# Fitting a minibinder to a COX assembly protein

The binder covers a largely helical face of the COX assembly mitochondrial protein from Rhodosorus marinus. A hydrophobic groove runs between the target's helices, bordered by a leucine-rich loop and a positively charged patch.

Target sequence: MSTSEDLKERLPVPKANILIAAAWEIGQKCAEENIKFAKCKAEETHIDHCTREAKQVQNCVHRTLVQCNEQCPAEFEEFRHCLQTRPLVLLKLEDCKEHKFKFRNCMARSDKELEAAAEFRNKVWKVEKEQ

Starting binder, a 65-residue minibinder: SLKEIDKLAKKVAELAENGDFKEASKVLAELIKLVEESPTDDEEEKLIQKGIIAIGIYVLIRGSQ

This is the structural model for those sequences.
Amino acid sequence: MSTSEDLKERLPVPKANILIAAAWEIGQKCAEENIKFAKCKAEETHIDHCTREAKQVQNCVHRTLVQCNEQCPAEFEEFRHCLQTRPLVLLKLEDCKEHKFKFRNCMARSDKELEAAAEFRNKVWKVEKEQ
Amino acid sequence: SLKEIDKLAKKVAELAENGDFKEASKVLAELIKLVEESPTDDEEEKLIQKGIIAIGIYVLIRGSQ
């Protein structure tokens, strides 16, 4: 089953190699949600008592997975495939290093393009209002 | 270590995929404890570790719905 099919079918859980391939992006993009959950967990040791915060983390993880697949589908697929054929997640090791950096570079470029488009739209909107 | 963290993360995902959410929750707790006991100065490792915990939470919640 392809990455798109796993995410689109809304199956309970996407395959593990999809999840692990996105770990760095998730840690980066979901930092705010992770901090809120950690603060709640510090006040409460059982995960069930932080259900709202955990749901916010879940939503961010899913959104990030969709972004990876929509923004950089080929690079994401190649990286997760490399990880699938290995017994360990080798995110720091040489085995999948080139795939890792290709994917990360694609995501970084795509994020910049999205930010630039949003700034341009805001600039155009401001000019229209001043007319 | 990152090797042990990776092993537990895969175990959480496999247990949740198979519908064993009680065991997946136990392994997630072990994973969180292992990450807390494995501090690192490497910024890449910090982000990967945080991402792996968030993935565990995602797997547990989404798999239980």
């Amino acid at each position: 089953m392809s990455t798109s099919e796993d995410l689109k079918e809304r199956l309970p859980v996407p395959k593990a190699n999809i999840l692990i391939a996105a770990a760095w992006e998730i840690g980066q993009k979901c930092a705010e949600e992770n901090i809120k959950f950690a603060k709640c967990k510090a006040e409460e040791t059982h995960i069930d008592h932080c259900t709202r915060e955990a749901k916010q983390v879940q939503n961010c993880v899913h959104r990030t997975l969709v972004q990876c697949n929509e923004q950089c589908p080929a690079e994401f697929e190649e990286f997760r495939h490399c990880l699938q054929t290995r017994p360990l997640v080798l995110l720091k090791l040489e085995d999948c290093k080139e795939h890792k950096f290709k994917f990360r570079n694609c995501m970084a470029r795509s994020d910049k393009e999205l930010e630039a488009a949003a700034e341009f739209r805001n600039k155009v909107w401001k000019v229209e209002k001043e007319q | 270590s990152l090797k042990e963290i990776d092993k537990l993360a895969k175990k959480v995902a496999e247990l949740a995929e198979n519908g064993d959410f009680k065991e997946a929750s136990k392994v997630l707790a072990e994973l969180i404890k292992l990450v807390e006991e494995s501090p690192t100065d490497d910024e890449e490792e910090k982000l990967i570790q945080k991402g792996i915990i968030a993935i565990g939470i995602y797997v547990l919640i989404r798999g239980s719905q």

The binder's helix 3 lies in the groove, against target Leu19, Trp24, Phe37 and Val61, with its acidic end near target Lys92, Lys100 and Arg104. Helix 1 meets the loop at target Leu88. All structures and binding effects here are computed and would need confirming by experiment.

Each mutant is built on, and compared with, the best design so far. Substitutions are always in the binder, and target residues are labelled as such.

## Helix 1 and the edges of the site

The first mutant combines Asp6 to Phe, Ala13 to Leu and Ala16 to Leu, and predicted affinity decreases. Phe6 trades target Leu88 for Leu91, Leu13 reaches target Ala16 and Ile20, and Leu16 finds no lasting partner. Arg62 also loses its hydrogen bond to the target's Leu11 backbone. The added hydrophobic bulk does not pay off, and the starting design stays.

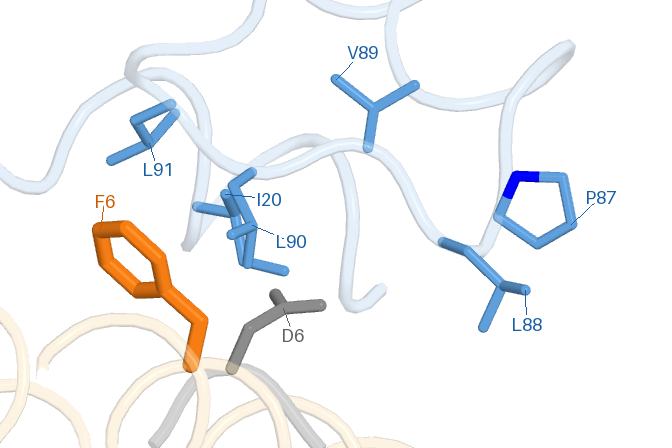
Asp6 to Phe near target Leu88 and Leu91, with the old side chain in gray, the new one in orange and target residues in blue. Only one of the repeated predictions is pictured each time, with dashes for its possible hydrogen bonds; the description keeps to bonds found in a majority of the models.

With Asp6 to Tyr, Leu47 to Thr and Arg62 to Thr, predicted affinity increases. Tyr6 keeps target Leu88 and adds Ile20, greasy partners that plausibly suit a ring better than a charge. Thr47 extends its contact from target Trp24 to Gly27 and Gln28. Thr62 hydrogen-bonds to target Gln58, replacing arginine's bonds to the backbone of target Leu11 and Pro12. The credit cannot be divided, and all three are carried forward.

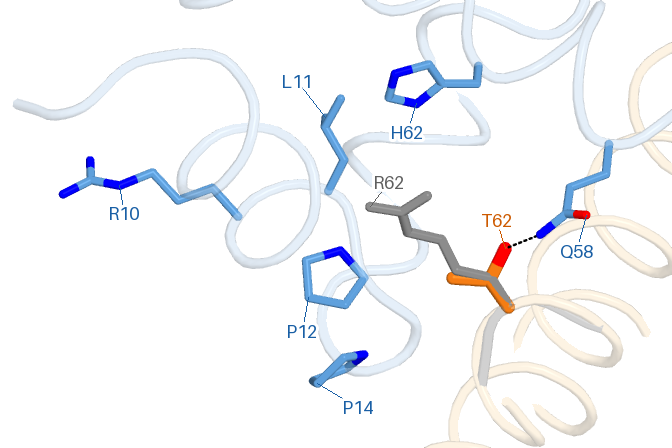
Arg62 to Thr, with target Leu11, Pro12 and Gln58.

Pairing Tyr6 to Met with Ala54 to Ser leaves predicted affinity about the same. Met6 holds target Ile20 and exchanges Leu88 for Val89. In helix 3, Ser54 only grazes the groove, much as alanine does. Neither is kept.

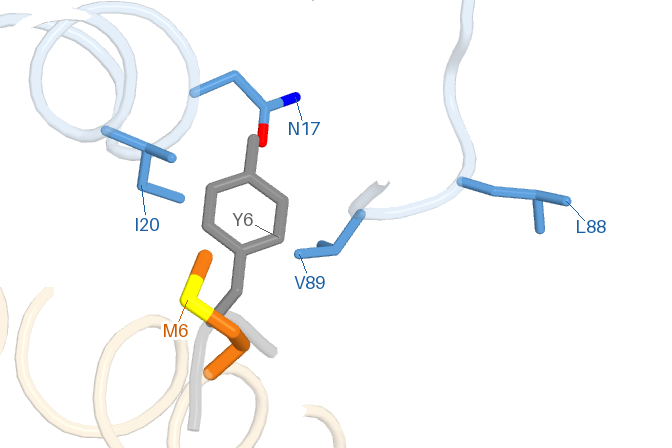
Tyr6 to Met beside target Ile20, Leu88 and Val89.

Ala9 to Gly and Ser25 to Asn together increase predicted affinity. Gly9 just brushes target Ile20, and Asn25, in helix 2, has no stable partner. Ala13 now meets target Ala16, while Tyr6 leaves target Leu88. Removing a methyl group may let helix 1 settle differently, but the contacts do not clearly explain the gain. This becomes the best design so far.

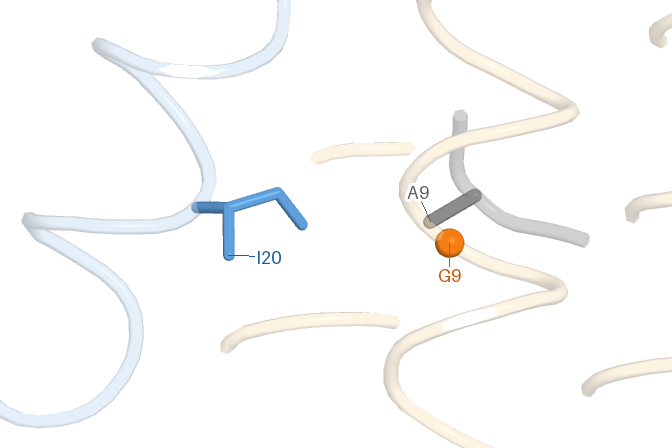
Ala9 to Gly next to target Ile20.

## Along helix 3

Lys3 to Leu, Glu44 to Tyr and Ile61 to Lys produce little net change in predicted affinity. Leu3 loosens the contact with target Leu91, and Lys61 shifts from target Ala54 to Lys55. Tyr44 gives up salt bridges to target Lys100 and Arg104, but hydrogen-bonds to the lysine and rests against the arginine and target Trp24. Those contacts, with new ones along helix 1, may offset the lost charge pairing. The mutant is set aside.

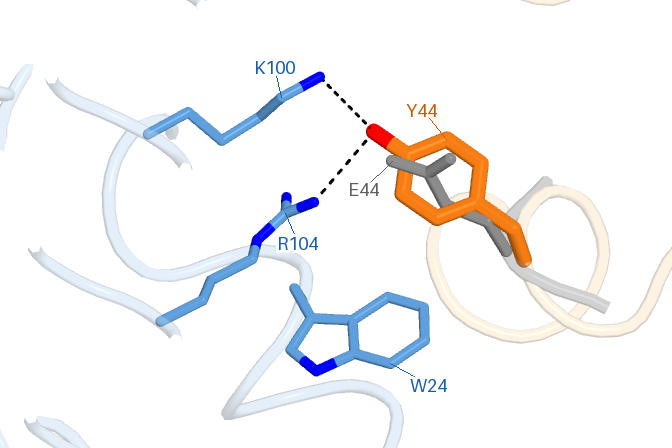
Glu44 to Tyr among target Trp24, Lys100 and Arg104.

Predicted affinity decreases for Ile57 to Ser with Ile61 to Val. Ser57 still touches target Phe37 and Val57 but loses Ala54, while Val61 retains isoleucine's partners, target Ala54 and Gln58. Both side chains shrink, so they probably fill this end of the groove less well, despite new hydrogen bonds from Asn25. Both isoleucines stay.

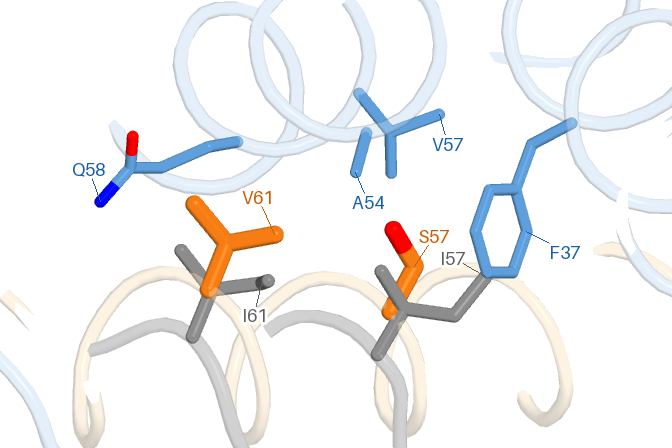
Ile57 to Ser and Ile61 to Val, facing target Phe37, Ala54, Val57 and Gln58.

A mutant with Glu17 to Gln, Thr47 to Ser and Tyr58 to Trp shows a large decrease in predicted affinity. Gln17 loses the salt bridge to target Lys15, whereas Ser47 gains hydrogen bonds at target Trp24 and Gln28. Trp58 no longer touches target Leu19 or His62, suggesting that its double ring fits tyrosine's pocket poorly, though its share of the loss is unknown. None is retained.

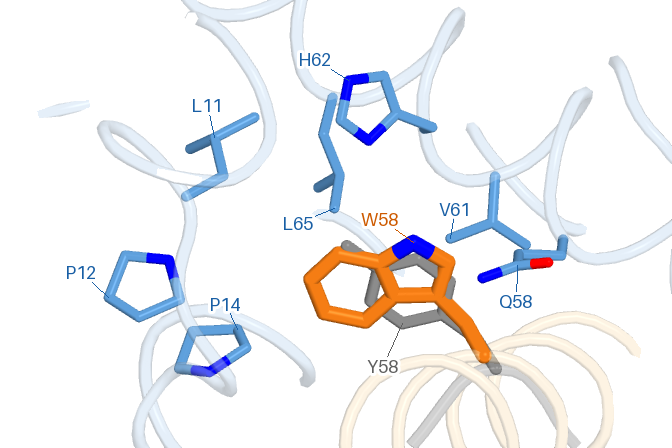
Tyr58 to Trp amid target Pro14, Gln58, Val61, His62 and Leu65.

Ile53 to Leu alone decreases predicted affinity and is dropped. Neither residue makes lasting contact with the target, so the interface offers no explanation. The different branching might disturb the binder's own core.

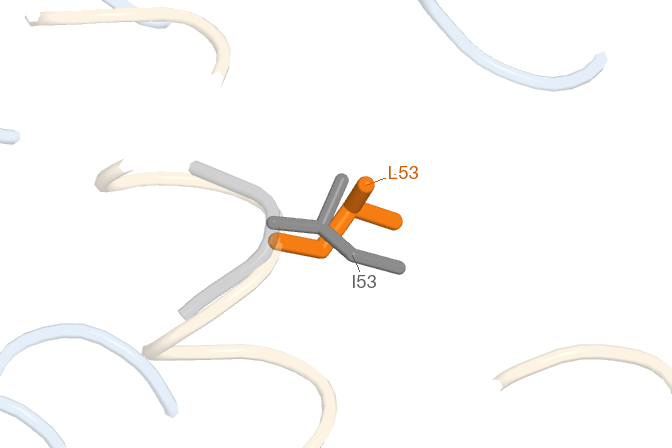
Ile53 to Leu, with no target residue near enough to be drawn.

When Glu44 to Asp, Ile48 to Phe and Tyr58 to Phe are combined, predicted affinity decreases. The shorter Asp44 hydrogen-bonds to target Trp24 instead of pairing with Lys100 and Arg104. Phe48 leaves target Trp24 for Ile20, Ala23 and Leu88, and Phe58 loses target His62 and Leu65. Glu17's salt bridge also disappears, and the mutant is discarded.

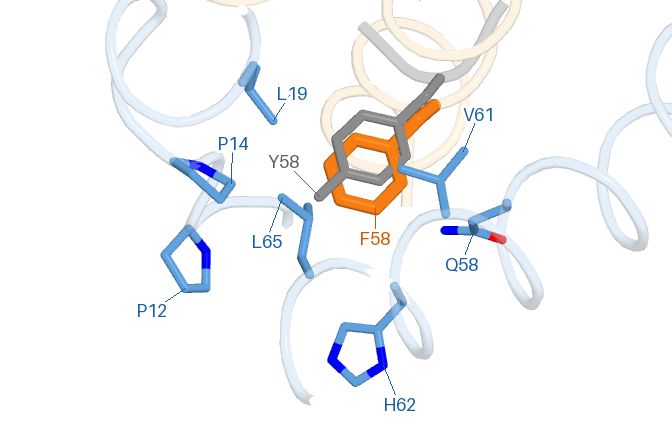
Tyr58 to Phe, with target Pro14, Leu19, His62 and Leu65.

Tyr58 to Phe by itself leaves predicted affinity essentially unchanged. The ring keeps all of tyrosine's partners: target Pro14, Leu19, Gln58, Val61, His62 and Leu65. The hydroxyl therefore seems dispensable, and the previous decrease more likely involves Asp44, Phe48 or the combination. Tyr58 remains.

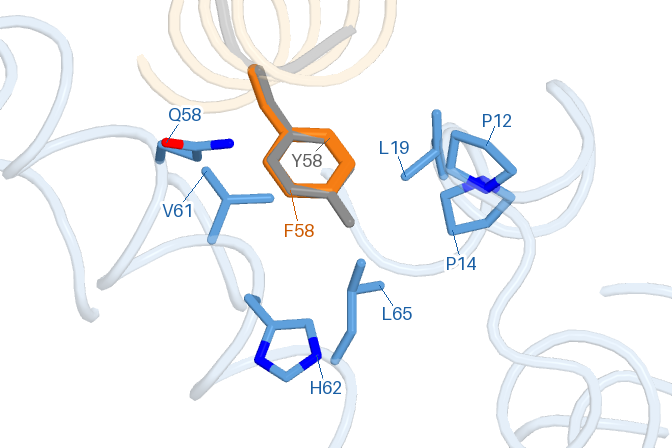
Tyr58 to Phe among target Pro14, Leu19, Gln58, Val61, His62 and Leu65.

## Charged positions around the rim

Lys10 to Pro decreases predicted affinity. Pro10 keeps target Ile20 and adds Ala16, but Tyr6 loses that same isoleucine and Glu17 loses its salt bridge. Proline cannot donate a backbone hydrogen bond, so it probably distorts helix 1 and displaces these neighbours. Lysine stays.

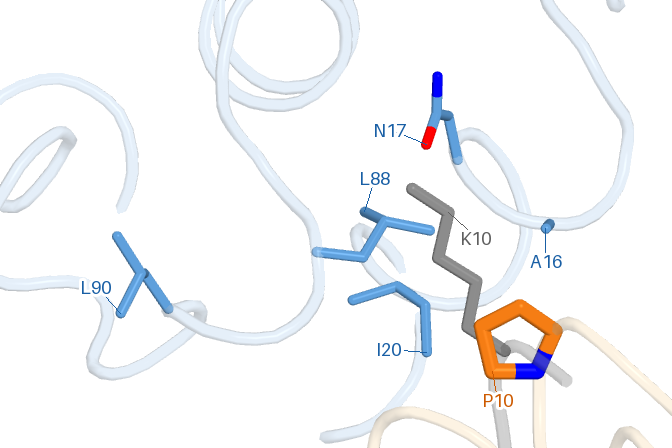
Lys10 to Pro near target Ala16 and Ile20.

Changing only Glu17 to Ser also decreases predicted affinity. The salt bridge to target Lys15 disappears, and the short, neutral serine finds nothing in its place. As with Gln17 earlier, removing the acid accompanies a decrease, suggesting that this charge pair is useful. Glu17 is retained.

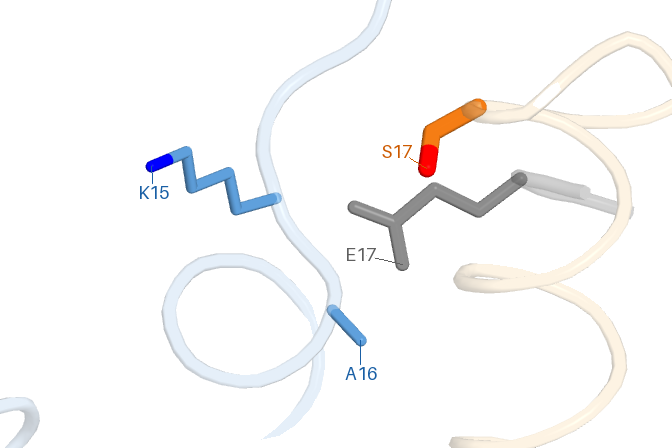
Glu17 to Ser beside target Lys15 and Ala16.

For Glu44 to Ser with Tyr58 to Trp, predicted affinity decreases sharply. The binder cannot be placed reliably on the target, so no new contacts can be read. The mutant alters both a salt-bridging residue and a pocket-filling ring, and either could be responsible. It goes no further.

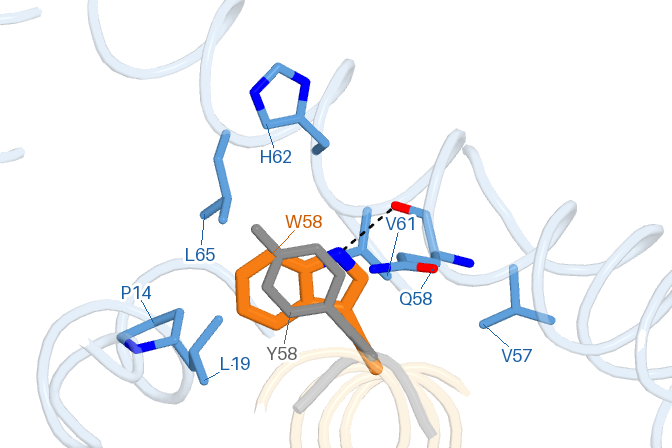
Tyr58 to Trp, with target Pro14, Leu19, Val61 and Leu65.

Lys3 to Glu with Tyr6 to Met has no clear effect on predicted affinity. Glu3 moves from target Leu91 to Val89, and Met6 lies against target Leu88 and Leu91 instead of Ile20, Leu90 and Leu93. Asp42 gains a salt bridge to target Lys92. The loop appears to accept several arrangements, and the best design so far stands.

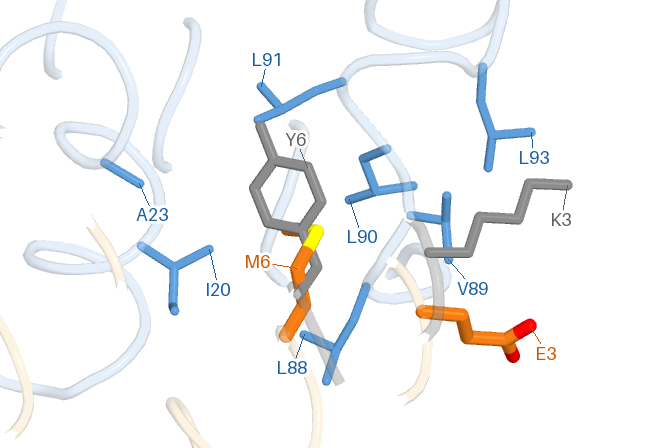
Tyr6 to Met and Lys3 to Glu near target Ile20, Leu88, Val89 and Leu91.

The single substitution Glu44 to Leu causes a large decrease in predicted affinity. Leucine touches target Trp24 but forfeits the salt bridges to Lys100 and Arg104, and Glu17's bridge is lost too. Unlike Tyr44, it has no polar group to offer the basic patch, which may explain the different outcomes. Glutamate stays.

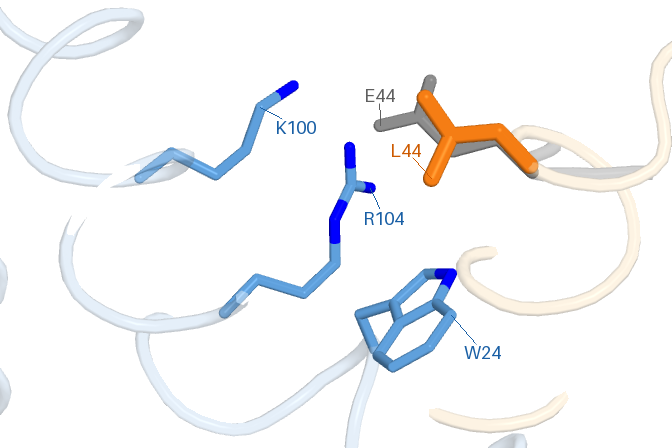
Glu44 to Leu among target Trp24, Lys100 and Arg104.

## The floor and walls of the groove

Ala54 to Ser, now on its own, increases predicted affinity. Where alanine only skims the groove, serine's hydroxyl hydrogen-bonds to target Asn34, and Lys50 settles against target Ala31, Asn34 and Ile35. This bond is absent from the earlier Ser54 mutant, which has Met6 and lacks Gly9 and Asn25, so the benefit seems to depend on context. Ser54 joins the best design so far.

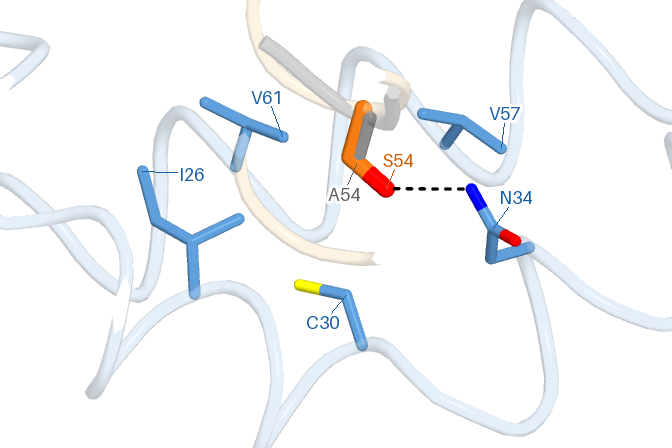
Ala54 to Ser, with target Ile26, Cys30, Asn34, Val57 and Val61.

Combining Glu14 to Tyr, Glu44 to Asp and Ile55 to Phe decreases predicted affinity. Tyr14 loses a faint contact with target Ala16. Asp44 bonds to target Trp24 and still pairs with Arg104, but not Lys100. Phe55 exchanges target Ala23 for Ile18, and Lys50 loses its new contacts, hinting that helix 3 sits differently. None is adopted.

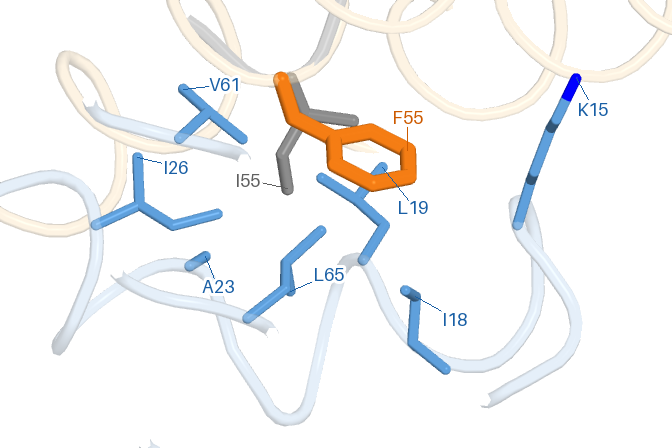
Ile55 to Phe against target Ile18, Leu19, Ala23 and Ile26.

Predicted affinity decreases with Glu44 to Asp and Ile61 to Tyr. Here Asp44 keeps the salt bridges to target Lys100 and Arg104. Tyr61 adds contact with target Phe37 and hydrogen bonds to target Lys41 and the backbone of Ile47 and His49. Yet Lys50 again loses its partners, so gains at one end may cost fit elsewhere. The mutant is not kept.

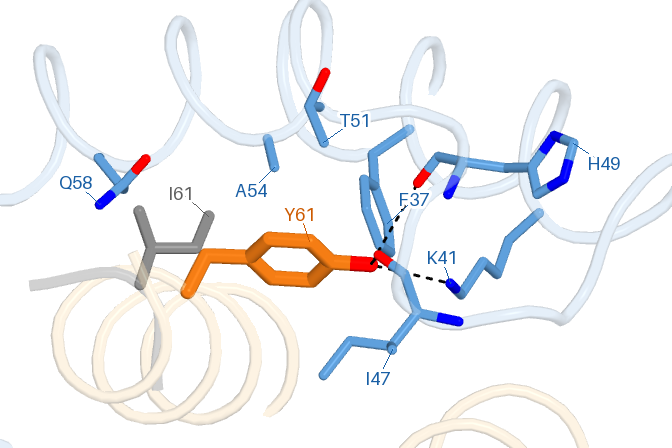
Ile61 to Tyr, with target Phe37, Lys41, Ile47 and His49.

Lys3 to Glu, Tyr58 to Met and Thr62 to Arg together bring a steep decrease in predicted affinity. Glu3 shifts from target Val89 to Leu91. Met58 loses target Val61, His62 and Leu65, and Lys50's contacts vanish. Arg62 swaps the hydrogen bond to target Gln58 for one to the Leu11 backbone, placing its positive charge near target Arg10. An underfilled pocket and repulsion may both contribute, and all three are dropped.

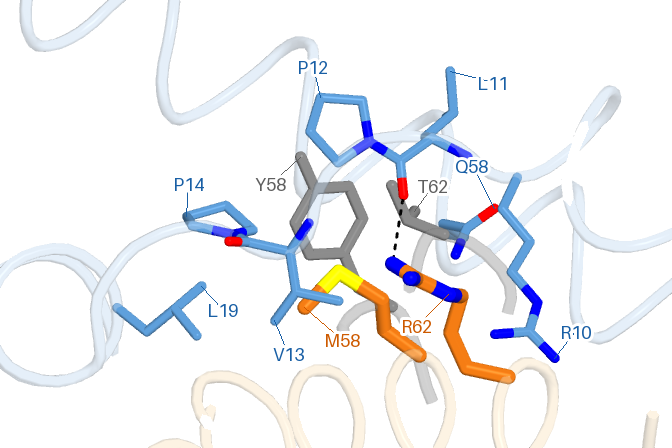
Tyr58 to Met and Thr62 to Arg near target Arg10, Leu11, Pro14, Leu19 and Gln58.

## The interface as a whole

The best design overall carries Asp6 to Tyr, Ala9 to Gly, Ser25 to Asn, Leu47 to Thr, Ala54 to Ser and Arg62 to Thr. Its modelled interface is confident, and its predicted affinity is far higher than the starting design's.

Final binder: SLKEIYKLGKKVAELAENGDFKEANKVLAELIKLVEESPTDDEEEKTIQKGIISIGIYVLITGSQ

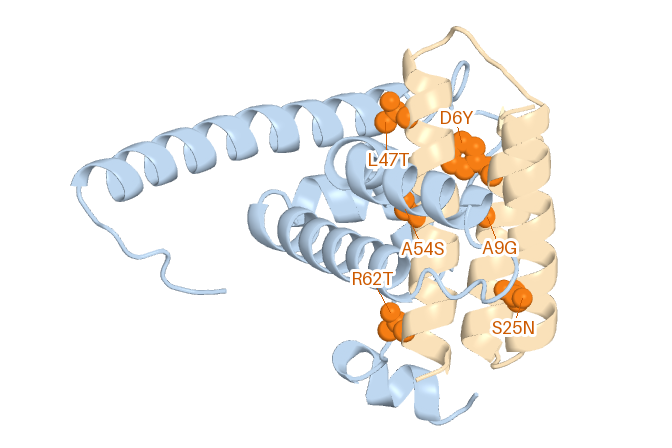
The final complex, with the target in pale blue, the binder in pale orange and side chains that differ from the start as orange spheres.

## What this target wants

The predictions favor a hydrophobic helix 3 face, with Ile48, Ile55, Ile57 and Ile61 along the groove and tyrosine or phenylalanine at 58, in the pocket by target Leu19 and Val61. Small hydroxyl side chains suit the spaces between: Ser54 bonds to target Asn34, and Thr47 and Thr62, which arrive together with Tyr6, meet target Trp24 and Gln58 respectively.

At the rim, they favor Glu44 facing target Lys100 and Arg104, and Glu17 near target Lys15. Position 6 accepts tyrosine or methionine against the leucine-rich loop.

The clearest substitutions to avoid, each tested alone, are leucine at 44 or 53, proline at 10 and serine at 17. Evidence from combined substitutions also argues against tryptophan or methionine at 58, aspartate at 44, arginine at 62, shrinking 57 and 61 together, and replacing the groove's isoleucines with aromatic rings.